# VH/VL substitutions against the Lsr2 acidic loop and helix: what changed at the interface

The target is Lsr2, a nucleoid-associated protein from Actinomycetes that binds DNA and helps organize the chromosome. The binder is an antibody Fv, made of one VH and one VL domain.

Target sequence: MAQKVQVFLVDDLDGGEAEETVTFGLDGSVYEIDLSAGNAAKLREALTPFVEAARKAPAKASRGTGRRGSSRNAPSRERSAEIRAWAKAAGKPVNERGRIPAAIVAEYEAVKG

Starting Fv, VH then VL: VH: EVKLLESGPGLVAPSESLSITCTISGFSITKLAVSWIRQPPGKGLEWLGVIYIRGGAVFNSLFKSRLSITRDNSKSQVFLEMDSLQTDDTAMYYCAKIEGDEGLDYWGQGTSVTVSS VL: EIVMTQSPKFMSTSIGDRVNITCKATQNLNKFLTWYQQKPGQSPQALIFLASKRATGVPARFTGSGSGTDFTLTINNVKSEDLADYFCLQHAIPEFTFGSGTKLEIK

Antibody residues are numbered sequentially along each chain, not by Kabat or IMGT.

The site has two parts. One is an acidic loop, target Asp11 to Gly16, with Leu13 as its main apolar residue. The other runs from target Ser36 into a helix, where small residues (Ala37, Gly38, Ala41) sit near the charged Lys42 and Glu45.

In the starting model, VH covered the loop. VH Ile53 packed on Asp12 through Gly15 and paired backbone to backbone with Leu13, VH Tyr52 packed on Leu13, VH Ala33 packed on Asp14, and VH Arg54 formed a salt bridge with Asp12. The backbone of VH Gly100 hydrogen-bonded to Asp14 and Lys42. VL covered the helix, with VL Phe32 on Gly38, Ala41 and Lys42, VL Asn30 on Glu45, and VL His91 hydrogen-bonded to Lys42.

Structures and binding changes alike were computed by models, not measured, so whether any of these designs really binds is unknown. Each variant below was built on the running best, which at first is the starting Fv.

## 1. VH Ile53 to Leu, VH Arg54 to Lys, VH Ile98 to Ala

The triple variant was predicted to bind the target about as well as the starting Fv, which stayed the running best. VH Leu53 kept the backbone pairing with target Leu13 but packed only on Leu13 and Asp14, losing Asp12 and Gly15. VH Lys54 made no steady contact, so the salt bridge to Asp12 was gone. VH residue 98 only grazed Asp14 before and after. Elsewhere, VH Asp101 gained a hydrogen bond to the backbone of Gly38, which may have offset some of the losses.

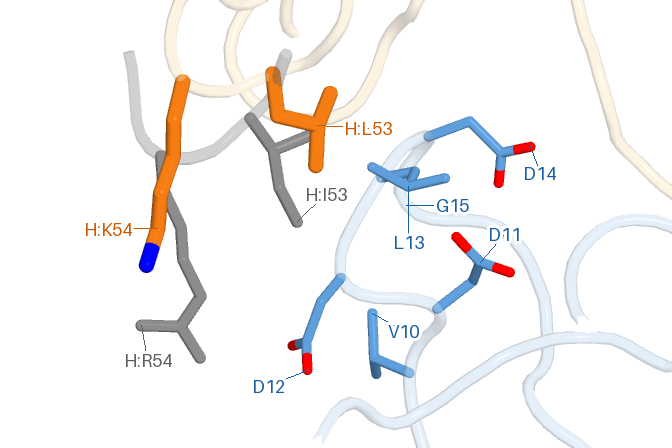
Close-up of VH Ile53 to Leu and VH Arg54 to Lys near target Asp12, Leu13 and Asp14, with the old side chains gray, the new ones orange and the target's residues blue. Only one of the repeated predictions is pictured each time, with dashes for its possible hydrogen bonds; a bond that most other predictions lack is treated as absent in the text.

## 2. VH Arg54 to His, VH Gly100 to Tyr

Predicted binding after this double substitution was weaker, and the starting Fv was kept. VH Arg54 had bridged target Asp12, and the backbone of VH Gly100 had hydrogen-bonded to Asp14 and Lys42. The model could not place the variant confidently, so its new contacts are unknown. Histidine is mostly neutral near physiological pH, so a weaker charge match to Asp12 may have contributed. The large VH Tyr100 came in at the same time, and the two effects can't be separated.

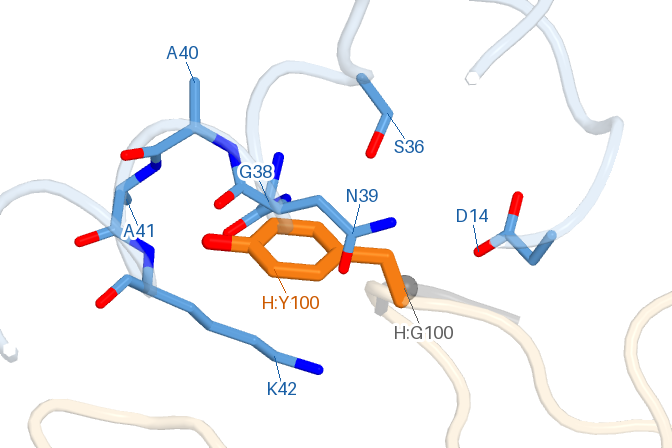
Close-up of VH Gly100 to Tyr, laid onto the earlier design's pose, near target Asp14, Gly38 and Lys42.

## 3. VH Ala33 to Thr, VH Glu99 to Gln, VH Gly100 to Pro

Under these three substitutions, predicted affinity for the target went down, and the starting Fv remained the running best. VH Ala33 had packed on target Asp14, VH Glu99 had sat at the edge of the same residue, and VH Gly100 had supplied its backbone hydrogen bonds. No reliable placement came out for the variant. Proline has less backbone hydrogen-bonding capacity than glycine, so position 100 is a reasonable suspect, though not an isolated one.

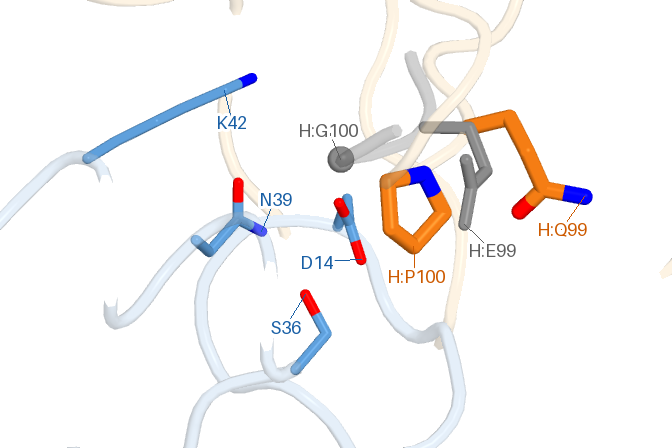
Close-up of VH Gly100 to Pro and VH Glu99 to Gln, laid onto the earlier design's pose, near target Asp14, Asn39 and Lys42.

## 4. VL Phe32 to Leu, VL Ala92 to Glu

This VL double variant was predicted to bind the target worse, so the starting Fv was carried forward again. VL Phe32 had been the main apolar contact with the helix, covering target Gly38, Ala41 and Lys42, while VL Ala92 had only skimmed Lys42. The variant's own pose was too uncertain to read. Leucine is smaller than phenylalanine and has no ring, so it probably covered less of the helix. What VL Glu92 did alone can't be told.

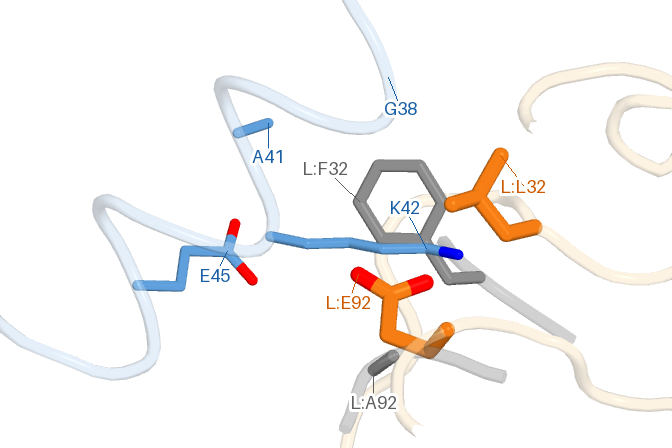
Close-up of VL Phe32 to Leu and VL Ala92 to Glu near target Gly38, Ala41, Lys42 and Glu45.

## 5. VH Ile53 to His, VL Asn30 to Asp, VL Phe32 to Asn

Predicted binding after this triple substitution was weaker, and the running best was unchanged. Three contact residues changed at once: VH Ile53 on the loop, VL Asn30 hydrogen-bonded to target Glu45, and VL Phe32 on the helix. The model again gave no dependable pose. One likely problem is charge, since VL Asp30 put a negative group where the original residue had met the negative Glu45. Swapping two apolar side chains for polar ones may matter just as much.

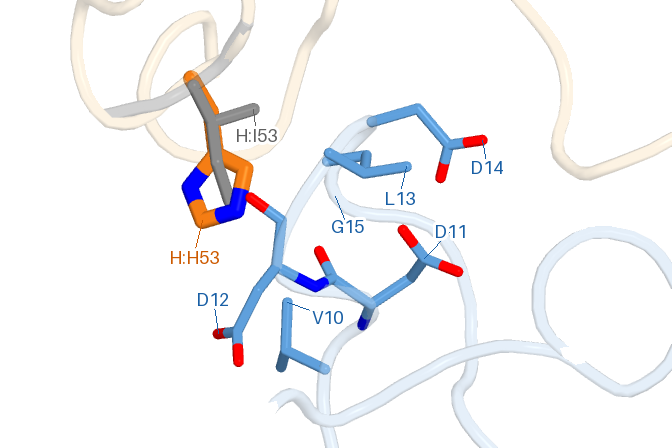
Close-up of VH Ile53 to His, laid onto the earlier design's pose, near target Asp12, Leu13, Asp14 and Gly15.

## 6. VH Arg54 to Lys, VH Glu99 to His

Under this pair, predicted affinity for the target went up, and the variant became the running best. VH Lys54 kept the salt bridge with target Asp12 and also packed against it. VH His99 stayed at the margin of Asp14, as VH Glu99 had. Removing a negative charge beside Asp14 may have helped, but the two substitutions were not tested apart.

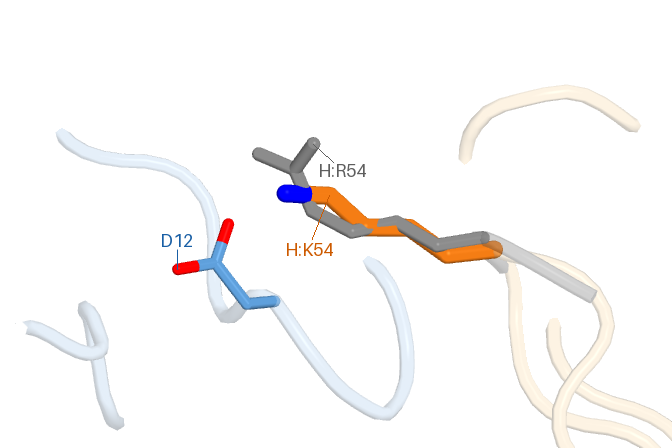
Close-up of VH Arg54 to Lys at target Asp12.

## 7. VH Glu102 to His, VL Ile93 to Ser, VL Phe96 to Glu

This variant was predicted to bind the target better than the running best and replaced it. None of the three original residues had made a steady contact. Afterwards VL Ser93 hydrogen-bonded to target Glu45, and VL Glu96 packed on Lys42 and formed a salt bridge with it. VH His102 still touched nothing steadily. The opposite charges of VL Glu96 and Lys42 offer a likely reason for the gain. VH Asp101 also picked up a hydrogen bond to the backbone of Gly38, while VH Lys31 and VH Ile53 lost their packing on Gly15.

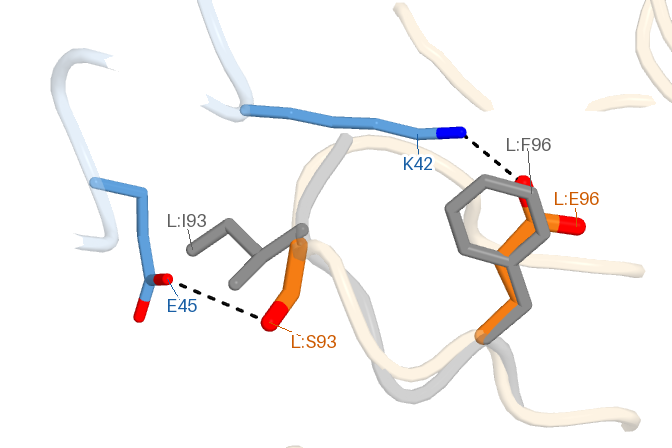
Close-up of VL Ile93 to Ser and VL Phe96 to Glu near target Lys42 and Glu45, with the old binder laid onto the new pose.

## 8. VH Ile98 to Ala, VL Ala92 to Leu, VL Pro94 to Gln

Predicted binding after this triple substitution was stronger, and the variant became the running best. VL Leu92 packed on target Ala41 and Glu45, where VL Ala92 had made only marginal contact. VL Gln94 gave up the packing of VL Pro94 on Lys42 for light contact with Lys42, Glu45 and Ala46. VH Ala98 remained peripheral. The hydrogen bond from VL Ser93 to Glu45 disappeared, as did the packing of VL Glu96 on Lys42, though not its salt bridge. The larger apolar surface of VL Leu92 may have outweighed those losses.

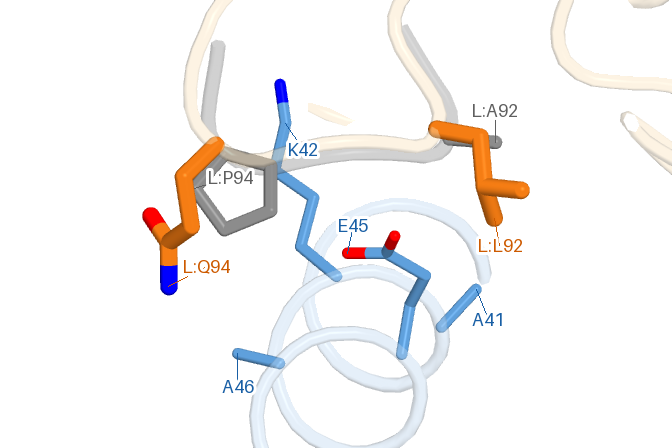
Close-up of VL Pro94 to Gln and VL Ala92 to Leu near target Ala41, Lys42, Glu45 and Ala46.

## 9. VH Ser28 to Pro, VH Gly56 to Asn, VL Asn30 to Lys

Under these substitutions, predicted affinity for the target held steady, so the running best was retained. None of the three positions had a steady contact in that design. Afterwards VH Asn56 just reached target Leu13, while VH Pro28 and VL Lys30 stayed clear of the target. VH Ile53 regained packing on Gly15. With so little direct contact altered, a small net effect is unsurprising.

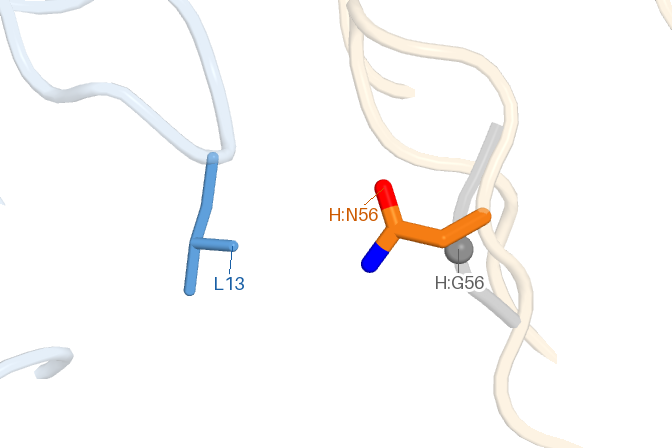
Close-up of VH Gly56 to Asn near target Leu13.

## 10. VH Gly56 to Asn, VL Asn30 to Lys, VL Ala55 to Phe

This variant was predicted to bind the target about as well as the running best, which was kept. VH Asn56 again made only light contact with target Leu13, and VL Lys30 came just within reach of Glu45. VL Phe55 made no steady contact, like the alanine before it. Lysine's charge is suited to Glu45, but so slight a contact probably contributed little.

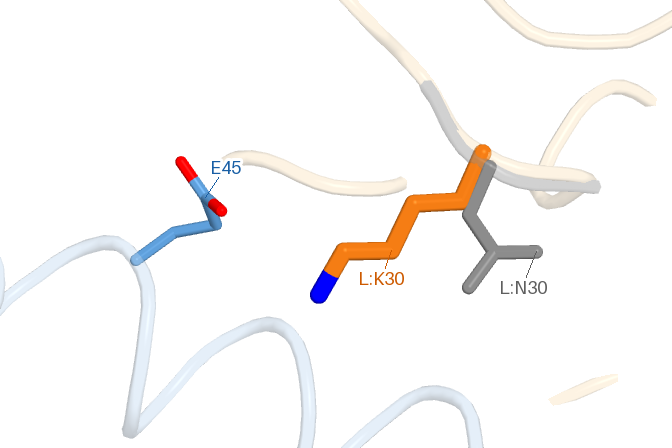
Close-up of VL Asn30 to Lys near target Glu45.

## 11. VH Ile53 to Leu, VH Asp101 to Tyr, VL His91 to Gly

Predicted binding after this triple substitution was far weaker, and the running best stood. VH Leu53 kept its backbone pairing with target Leu13 but lost packing on Asp12. VH Tyr101 gave up the hydrogen bond to the backbone of Gly38, packing instead on Glu17, Glu19, Ser36 and Ala37 and hydrogen-bonding to Glu19. VL residue 91 was marginal throughout. Tyrosine's bulk may have been costly here, but the new contacts alone don't explain so large a drop.

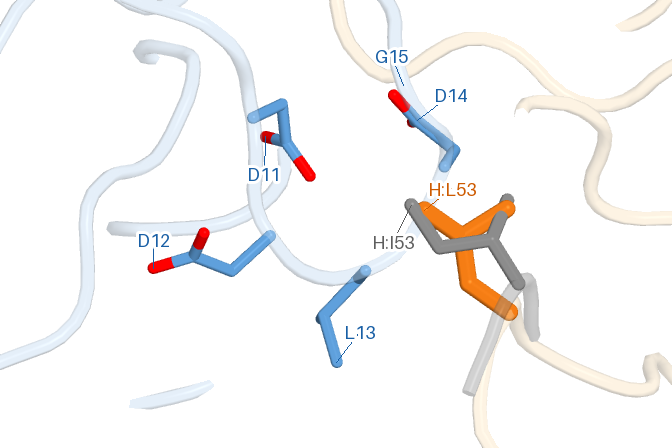
Close-up of VH Ile53 to Leu near target Asp12, Leu13 and Asp14.

## 12. VH Leu32 to Tyr, VL Leu92 to Thr

Under this pair, predicted affinity for the target went down sharply, so the running best was not replaced. VL Leu92 had packed on target Ala41 and Glu45, whereas VL Thr92 only brushed Ala41, Lys42 and Glu45. Threonine is smaller and more polar, which probably cost apolar contact. VH residue 32 stayed at the fringe of Asp14 either way, so its share is unclear.

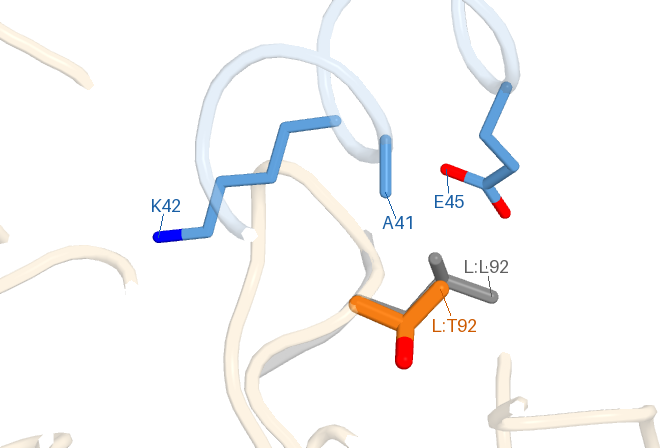
Close-up of VL Leu92 to Thr near target Ala41, Lys42 and Glu45.

## 13. VH Ala33 to Leu, VH His99 to Gln, VL Gln27 to Glu

This variant was predicted to bind the target far worse, and the running best was kept. VH Leu33 packed on target Leu13 as well as Asp14, and VH Gln99 now packed on Asp14. Yet VH Ile53 lost its backbone pairing with Leu13 and its packing on Asp12 and Asp14. The larger VH Leu33 may have displaced it. VL Glu27 also placed a like charge near Glu45, so the blame can't be assigned to one change.

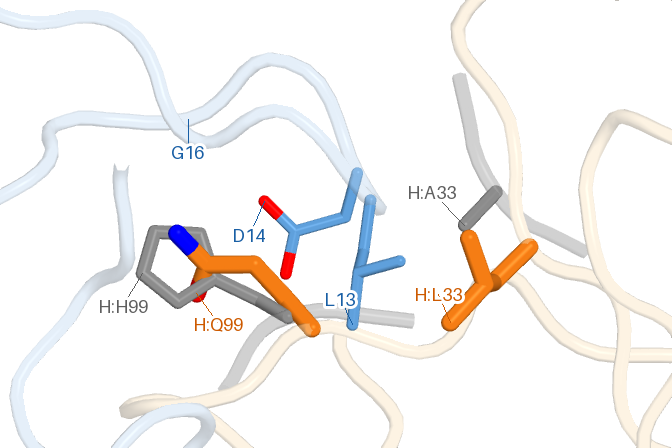
Close-up of VH Ala33 to Leu and VH His99 to Gln near target Leu13, Asp14 and Gly16.

## 14. VH Tyr52 to Leu, VH Gly100 to Ala, VL Phe32 to Met

Predicted binding after these substitutions was far weaker, and the running best held its place. VH Leu52 still packed on target Leu13. VH Ala100 kept the backbone hydrogen bond to Asp14 and added packing on Gly38 and Asn39. VL Met32 packed only on Gly38, losing Ala37 and Ala41. Loss of the aromatic ring at VL 32 is a plausible factor, but the contacts don't account for the size of the fall.

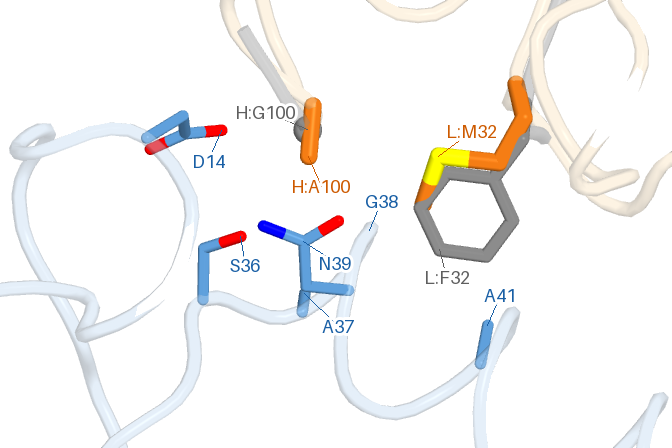
Close-up of VH Gly100 to Ala and VL Phe32 to Met near target Asp14, Ala37, Gly38, Asn39 and Ala41.

## 15. VH His99 to Thr, VH Asp101 to Asn, VL Ala55 to Phe

Under this triple substitution, predicted affinity for the target held steady, and the running best was unchanged. VH Asn101 kept the hydrogen bond to the backbone of Gly38 and added one to target Glu19. VH Thr99 still skirted Asp14 but no longer reached Gly16, and VL Phe55 made no steady contact. Asparagine is close to aspartate in size and still polar, which fits the retained hydrogen bond.

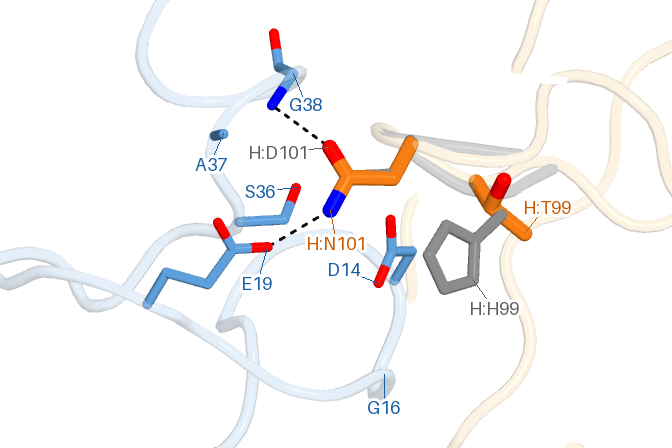
Close-up of VH Asp101 to Asn and VH His99 to Thr near target Asp14, Gly16, Glu19 and Gly38.

## The overall best and what this target wants

The overall best was the variant from section 8, predicted to bind far better than the starting Fv, with moderate confidence in its modelled interface.

Final Fv, VH then VL: VH: EVKLLESGPGLVAPSESLSITCTISGFSITKLAVSWIRQPPGKGLEWLGVIYIKGGAVFNSLFKSRLSITRDNSKSQVFLEMDSLQTDDTAMYYCAKAHGDHGLDYWGQGTSVTVSS VL: EIVMTQSPKFMSTSIGDRVNITCKATQNLNKFLTWYQQKPGQSPQALIFLASKRATGVPARFTGSGSGTDFTLTINNVKSEDLADYFCLQHLSQEETFGSGTKLEIK

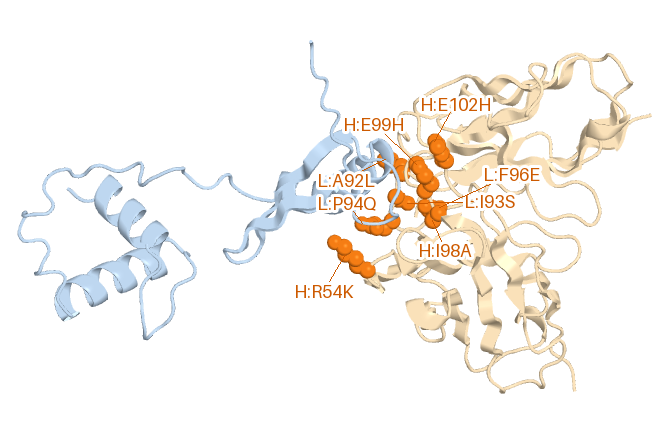
The whole final complex, with the target pale blue, the binder pale orange and the side chains that differ from the start shown as orange spheres.

On the loop, the predictions favor an apolar residue at VH 53, with isoleucine the safest choice. Leucine was neutral in one combination and part of a large loss in another, and histidine appeared only in a weaker variant. VH 54 suits a positive charge facing target Asp12. Lysine was in one neutral and one improved variant, histidine in a weaker one. Keep VH Tyr52, VH Ala33 and VH Gly100 as they are, since every replacement tried there came in a losing combination, though never alone.

At VH 101, a compact polar side chain that can hydrogen-bond to the backbone of Gly38 looks best. Asparagine was tolerated, while tyrosine came with a large loss.

On the helix, the predictions favor phenylalanine at VL 32, because leucine, asparagine and methionine all featured in weaker variants. They also favor leucine at VL 92, over Ala41 and Glu45, and a negative charge at VL 96 to meet Lys42. Avoid adding negative charge near Glu45: VL Asp30 and VL Glu27 both appeared in losing variants, though always with other changes. VH 56 and VL 55 look permissive, so they offer little leverage.

The broader lesson is that more contacts did not guarantee a better prediction. Matching charge at Asp12 and Lys42, while preserving the apolar packing on Leu13 and the helix, is the better-supported plan.